Designing a minibinder against PqqD

The site on coenzyme PQQ synthesis protein D (PqqD) from Ruminococcus posed a problem of mixed chemistry. Its strands, loops and helices placed greasy side chains among charged and polar groups, and any partner covering such a surface has to compensate for the water it displaces. All structures and binding outcomes here were predictions, with no experiment behind them.

Target sequence: MKLAVEMAVMELDGEWNAVAVGEDSTKFHGMLRLNETAADIIKLLSEDTDAETINSELAKKYPDSSSDEIARFVSEFIGQLRKASLLTE

Starting design, a 93-residue minibinder: SLPYEIDPEPSEEMVRRIFRIIRKALKKGAPKEIIVGLLRLLIFVIVNAPISEELREKFKKEFFELLEEVKEVFGEDLKEQMEKEFEEEKPLN

Here is the predicted structure of the unmutated complex.
Amino acid sequence: MKLAVEMAVMELDGEWNAVAVGEDSTKFHGMLRLNETAADIIKLLSEDTDAETINSELAKKYPDSSSDEIARFVSEFIGQLRKASLLTE
Amino acid sequence: SLPYEIDPEPSEEMVRRIFRIIRKALKKGAPKEIIVGLLRLLIFVIVNAPISEELREKFKKEFFELLEEVKEVFGEDLKEQMEKEFEEEKPLN
Repeated sequence: MKLAVEMAVMELDGEWNAVAVGEDSTKFHGMLRLNETAADIIKLLSEDTDAETINSELAKKYPDSSSDEIARFVSEFIGQLRKASLLTE
Repeated sequence: SLPYEIDPEPSEEMVRRIFRIIRKALKKGAPKEIIVGLLRLLIFVIVNAPISEELREKFKKEFFELLEEVKEVFGEDLKEQMEKEFEEEKPLN
């Protein structure tokens, strides 16, 4: 799975946002407001990946978070991206 | 590890929020492609938000004022491109 829309992530004053860039910026009419962990997932989805790989990468960055907490967050966020048609399989 | 939001619908709040984000992004030196993406989103939301025509005209004027700031950073060509894109944008309804 990867993003269906090319997106750029930016941090502005502790706020993380993702917006469509390139050719898709005329077709995708939304913006994602994100926490840092969700922004990390968006960056990983720029290339084809899976939930297991995403969970592994987040565990490296957030060693104080349990594997269950990471997996639950990843599953919920990917579910929302699918609902919004922002993922390709 | 906490919440995210996908903003699906045009609104007055969304217009005001995007104006603030673009001004912050310009001040922080964001790349041109990010600014263009945000400007295109702003055009769409201004045109399609369920607001009065008086408020829509106010936002349009503010948008053209914002393009003077864009010109100072990225040049006249981008300002003219975005003016044209706003003029050509049609409401969905």

Each variant was made from the running best, and its replacements were carried forward only if it improved on that design.

Predicted affinity following Leu41→Ile turned out about unchanged. In the binder's second helix, Leu41 lay against target His29, Gly30 and Met31. Isoleucine kept those neighbours and reached target Val19, suggesting that either hydrophobic shape fitted. The starting design remained the running best.

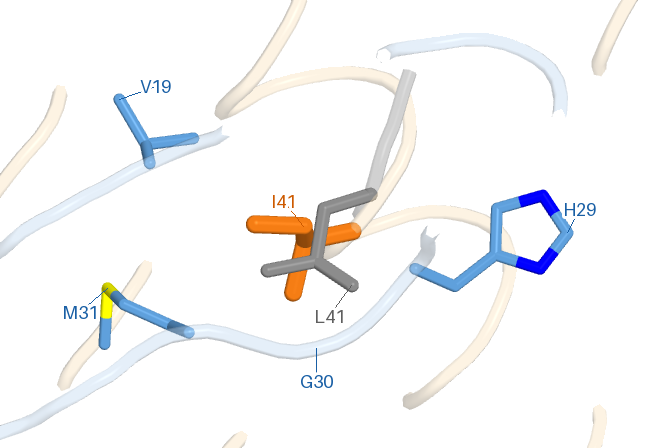
Leu41→Ile, with the old side chain gray, the new one orange, and target Val19, His29, Gly30 and Met31 blue. Each close-up shows one of several predicted models, with close polar atoms joined by dashes; some don't hold up in repeat predictions, and the text doesn't count them.

Together, Ile6→Leu, Asp7→Tyr and Lys24→Glu seemed neutral for predicted binding. On the binder's strand, Leu6 still touched target Leu32, while Tyr7 kept the backbone hydrogen bond to target Met31 and added packing against Met31 and Arg33. In the first helix, Glu24 gave up a salt bridge to target Asp13, bonding to its backbone but bringing like charges together. Gains and losses may have cancelled.

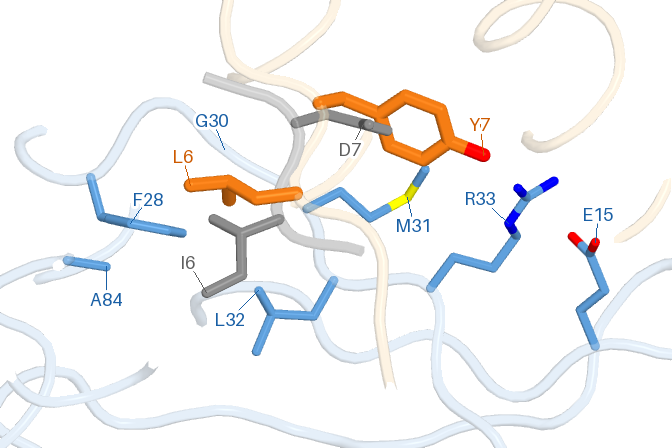
Asp7→Tyr and Ile6→Leu near target Met31, Leu32 and Arg33.

The Ser1→Ile variant lost predicted affinity. Serine, at the binder's tip, had no lasting partner, whereas isoleucine rested on target Phe73. That apparently favorable contact did not explain the loss.

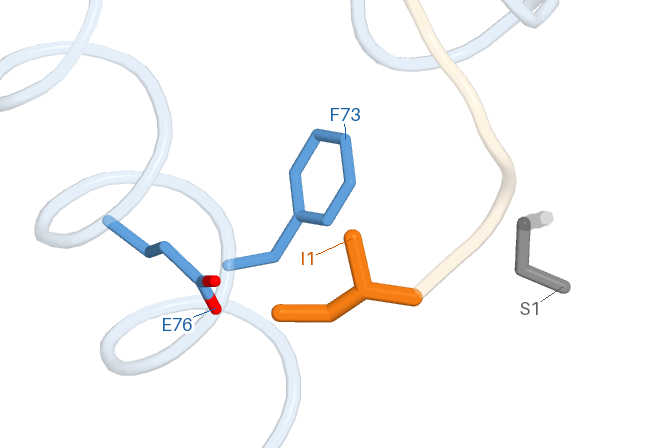
Ser1→Ile near target Phe73 and Glu76, with the old binder laid onto the new pose.

The variant with Leu2→Pro and Phe44→Tyr, set against the running best, was modelled as a roughly equivalent binder. Leu2, in the opening loop, only grazed target Asn35 and Phe73, so proline had little to lose. In the second helix, either aromatic ring at position 44 lay against target His29.

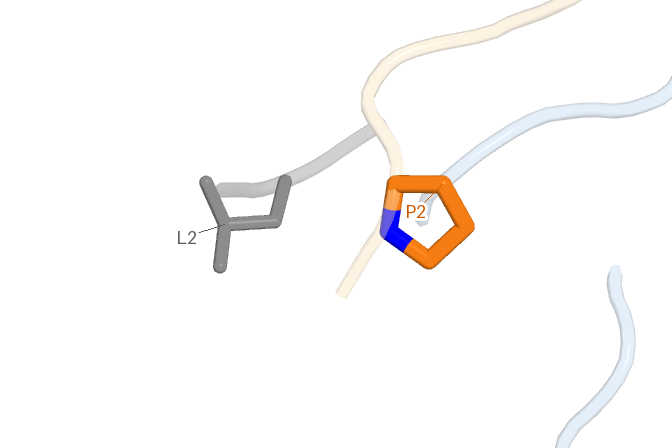
Leu2→Pro, with the old binder laid onto the new pose and no target residue close enough to draw.

The variant with Ile34→Thr and Leu38→Val was predicted to bind more strongly and became the running best. Both replacements shortened side chains in the second helix. Thr34 kept target Ala8 but left Met10, while Val38 still covered target Met10 and Val19. Elsewhere, binder Glu13 and Arg17 gained salt bridges to target Arg33 and Glu15, respectively. Less bulk may have let the helices settle differently, though neither replacement could be credited alone.

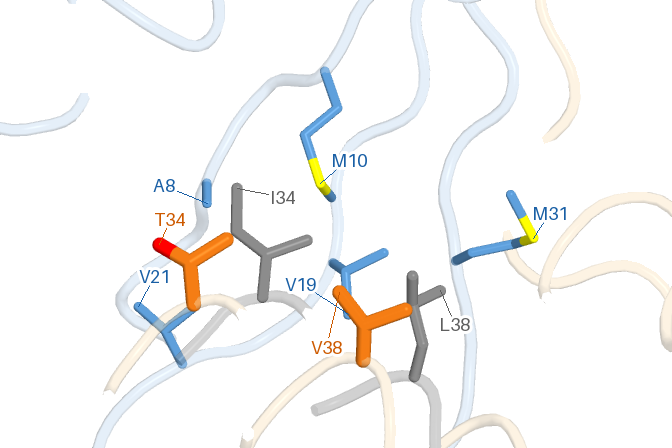
Ile34→Thr and Leu38→Val near target Ala8, Met10 and Val19.

Computed affinity following Glu5→Gly turned out lower. This strand position kept its backbone hydrogen bond to target Arg33 but lost its salt bridge to that residue, and several first-helix contacts also disappeared. Glycine is flexible and a poor strand former, so the cost may have come from loosening the strand.

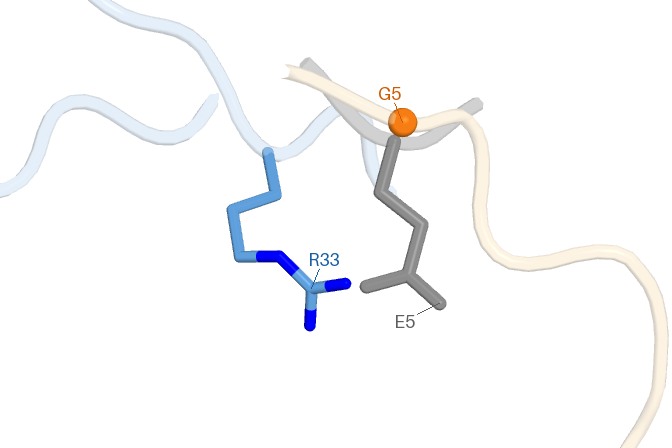
Glu5→Gly beside target Arg33.

The combination of Glu5→Lys, Arg40→Gln and Leu41→Glu seemed to leave predicted binding where it was. Lys5 retained the backbone bond to target Arg33 despite now sharing its charge. In the second helix, Gln40 lost arginine's contacts with target Ser25 and Thr26, while Glu41 left target Gly30 and Met31 but still touched Val19 and hydrogen-bonded to His29. The salt bridge at binder position 5 thus looked dispensable, although the accompanying replacements could have compensated.

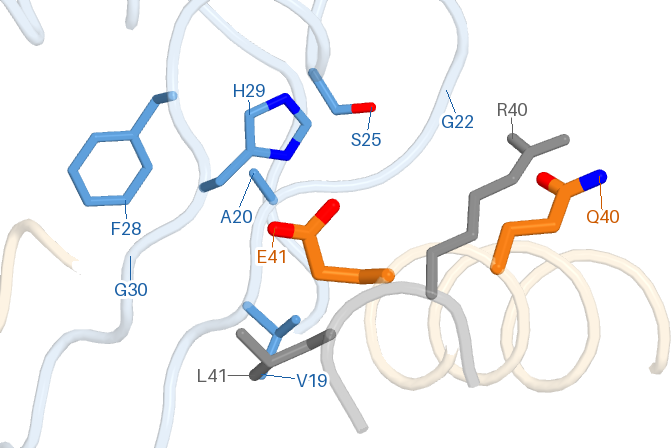
Leu41→Glu and Arg40→Gln near target Val19, Ser25 and His29.

The variant carrying Glu13→Val, Ile21→Met and Phe44→Leu lost a great deal of predicted affinity. In the first helix, Glu13 had paired with target Arg33 and Ile21 had nestled against target Met10, Leu12 and Asn17, while Phe44 in the second had met target His29. The new binder could not be placed reliably on the target, so the damage could not be traced to any one replacement.

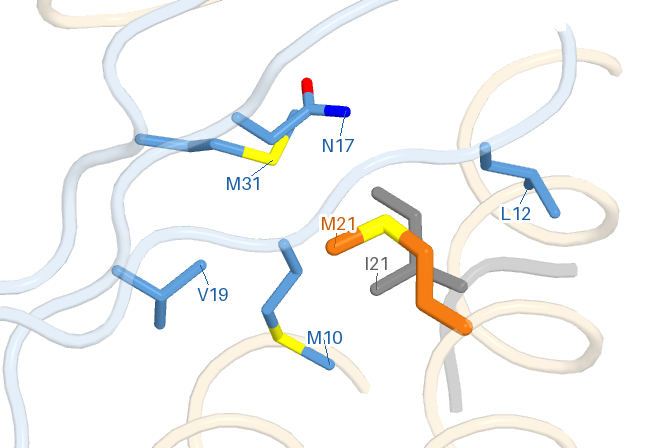
Ile21→Met near target Met10, Leu12 and Asn17.

Set against the running best, the variant with Arg17→Glu and Leu41→Met was a weaker binder in the prediction. Reversing the charge at position 17, in the first helix, traded a salt bridge with target Glu15 for one with target Arg33 and left the new carboxylate near Glu15. Met41 no longer reached target Val19, and binder Asp7 lost its backbone bond to target Met31. Either replacement could have been responsible.

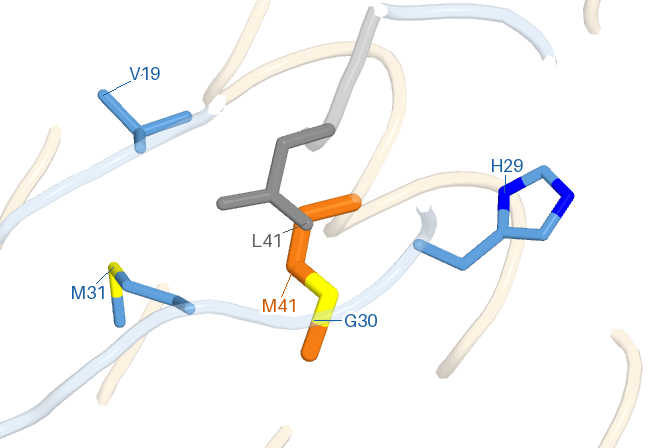
Leu41→Met near target Val19, His29, Gly30 and Met31.

The Thr34→Val variant was expected to bind about as strongly as the running best. These side chains are similar in shape and both touched target Ala8, so the threonine hydroxyl appeared unimportant. The binder kept Thr34.

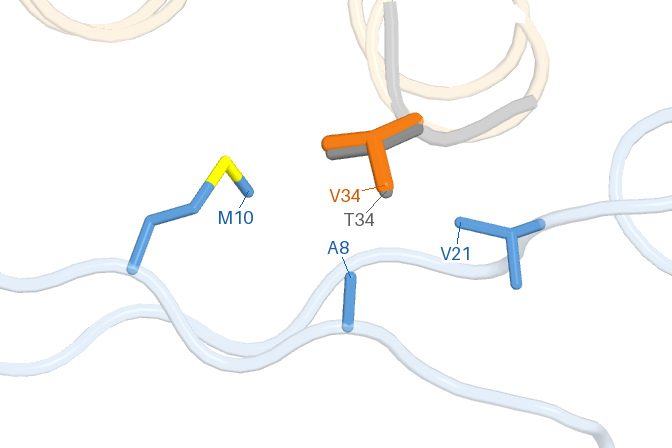
Thr34→Val near target Ala8, Met10 and Val21.

Modelled affinity following Tyr4→Arg turned out lower. From the binder's strand, tyrosine had lodged among target Leu34, Ala38, Phe73, Phe77 and Gln80. Arginine left that pocket, instead lying against target Arg33 and making a backbone bond with it. A flexible, charged chain was presumably a poor substitute for a ring in such largely nonpolar surroundings.

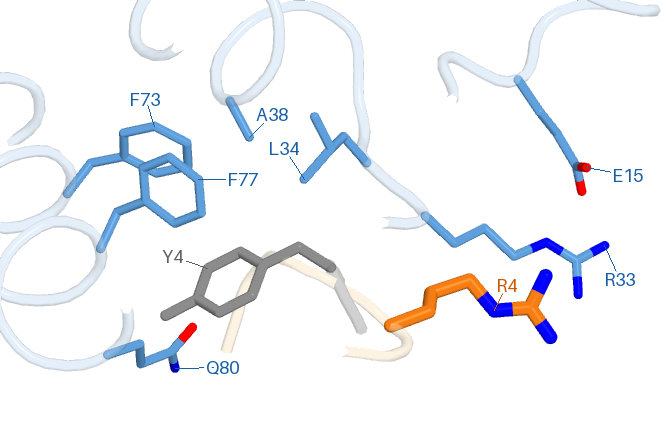
Tyr4→Arg near target Arg33, Leu34, Phe73 and Phe77.

Arg17→Ala seemed to hurt predicted binding. Arginine had formed a salt bridge with target Glu15 and leaned on target Arg33 despite their like charges. Alanine reached neither, although lost contacts alone did not establish the cause.

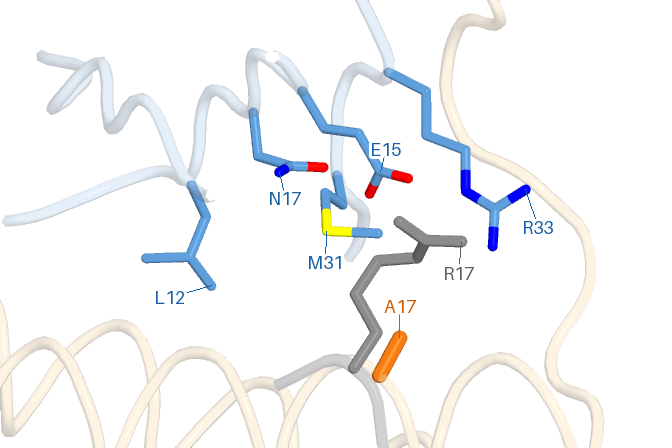
Arg17→Ala near target Leu12, Glu15 and Arg33.

The Arg17→Thr variant roughly kept its predicted affinity and was not carried forward. Threonine also gave up target Glu15 and Arg33, and merely brushed target Leu12. Arginine's salt bridge therefore appeared unnecessary, and the contacts did not explain why threonine fared better than alanine.

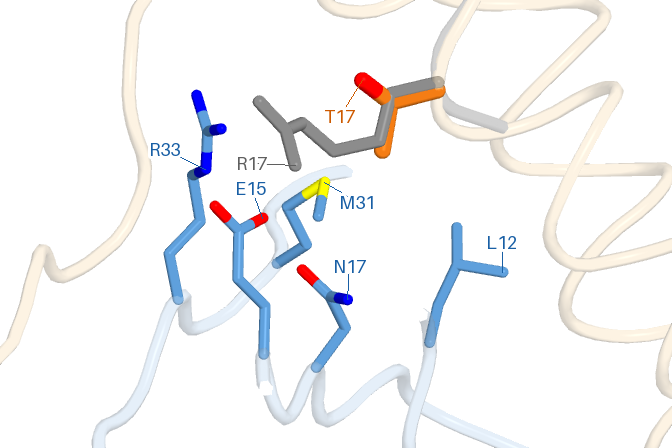
Arg17→Thr near target Leu12, Glu15 and Arg33.

The Glu33→Lys variant, set against the running best, was computed to be a stronger binder and took its place. In the second helix, glutamate had touched target Val21 and hydrogen-bonded to the backbone of target Gly22, but sat near the negative charge of target Glu6. Lysine formed a salt bridge with Glu6 instead. Turning repulsion into attraction was the likely benefit.

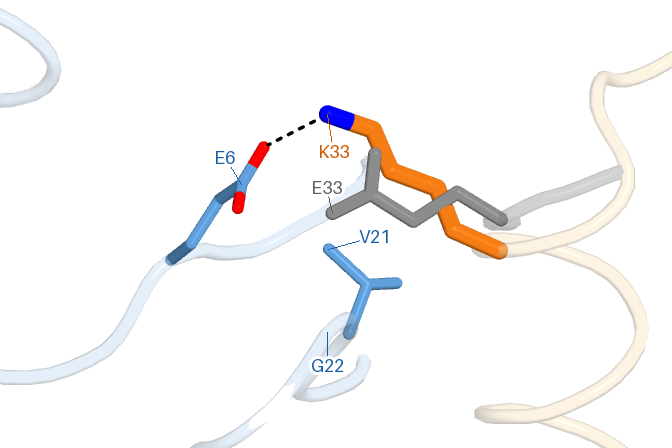
Glu33→Lys near target Glu6, Val21 and Gly22.

The Leu41→Pro variant was predicted to bind far less strongly. Leucine's packing against target Val19, Gly30 and Met31 vanished, as did that of binder Met14 against target Met31. Proline lacks the backbone NH that a helix uses for hydrogen bonding. Since isoleucine and, in combination, even glutamate had been tolerated, helix distortion probably added to the cost.

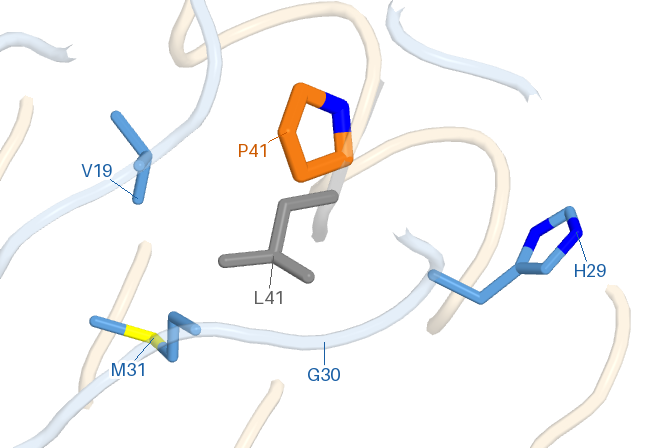
Leu41→Pro near target Val19, His29, Gly30 and Met31.

Predicted affinity following Pro8→Thr, Met14→Phe and Ala30→Ile turned out much higher, and all three were kept. In the loop after the binder's strand, position 8 moved from target Met31 to Phe28. In the first helix, Phe14 retained methionine's contact with target Met31 and added Gly30. In the loop between the helices, Ile30 reached target Met10 and Leu12, where alanine had held no stable contact. Binder Ile6 and Ile21 also gained target Ala84 and Met31, respectively. Broader nonpolar coverage plausibly explained the gain, but the share of each replacement was unknown.

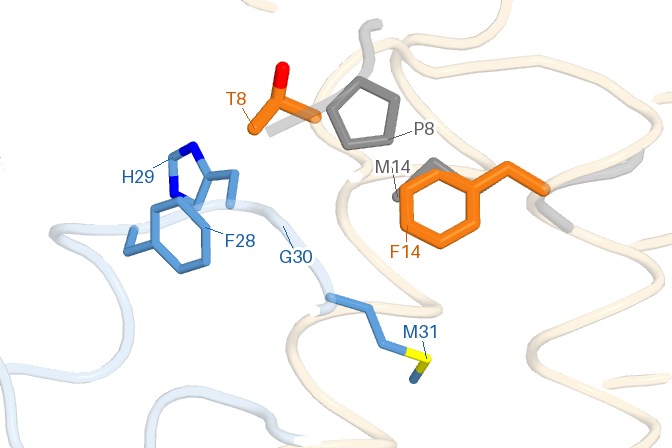
Pro8→Thr and Met14→Phe near target Phe28, Gly30 and Met31, with the old binder laid onto the new pose.

That variant was the best overall, with a confidently modelled interface and predicted binding far better than at the start. It carried Pro8→Thr, Met14→Phe, Ala30→Ile, Glu33→Lys, Ile34→Thr and Leu38→Val.

Final design: SLPYEIDTEPSEEFVRRIFRIIRKALKKGIPKKTIVGVLRLLIFVIVNAPISEELREKFKKEFFELLEEVKEVFGEDLKEQMEKEFEEEKPLN

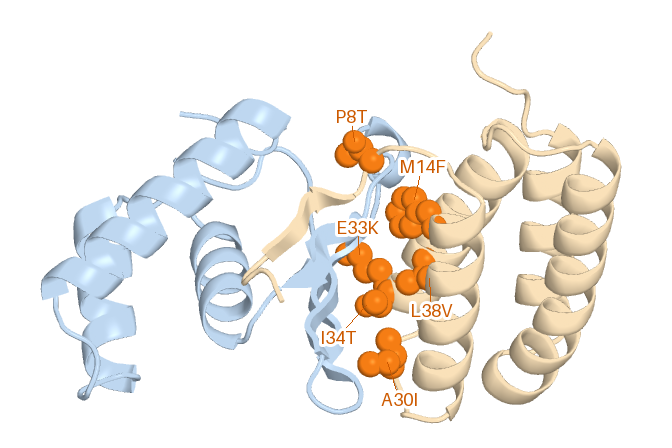
The whole final complex, with the target pale blue, the binder pale orange and side chains that differ from the start as orange spheres.

For this target, the predictions favored a binder strand whose backbone at positions 5 and 7 paired with target Arg33 and Met31. That strand presented an aromatic ring at position 4 to the pocket lined by target Leu34, Phe73 and Phe77, and an aliphatic chain at position 6 to target Leu32.

They also favored nonpolar cover from the helices and their connecting loop. The best arrangement had an aromatic residue at binder position 14 over target Gly30 and Met31, isoleucines at 21 and 30 around target Met10, and compact branched residues at 34 and 38 over target Ala8, Met10 and Val19, though this evidence came mostly from grouped replacements. Leucine or isoleucine suited binder position 41, and phenylalanine or tyrosine suited 44. Among charges, the clearest preference was for a positive residue at binder position 33 facing target Glu6, while binder Lys24 and Lys28 remained paired with target Asp13.

The predictions disfavored proline at binder position 41, glycine at 5, arginine at 4, alanine at 17 and isoleucine at 1. They also disfavored Glu17 with Met41 and, strongly, Val13 with Met21 and Leu44 in the binder. An added contact or salt bridge did not by itself guarantee better predicted binding.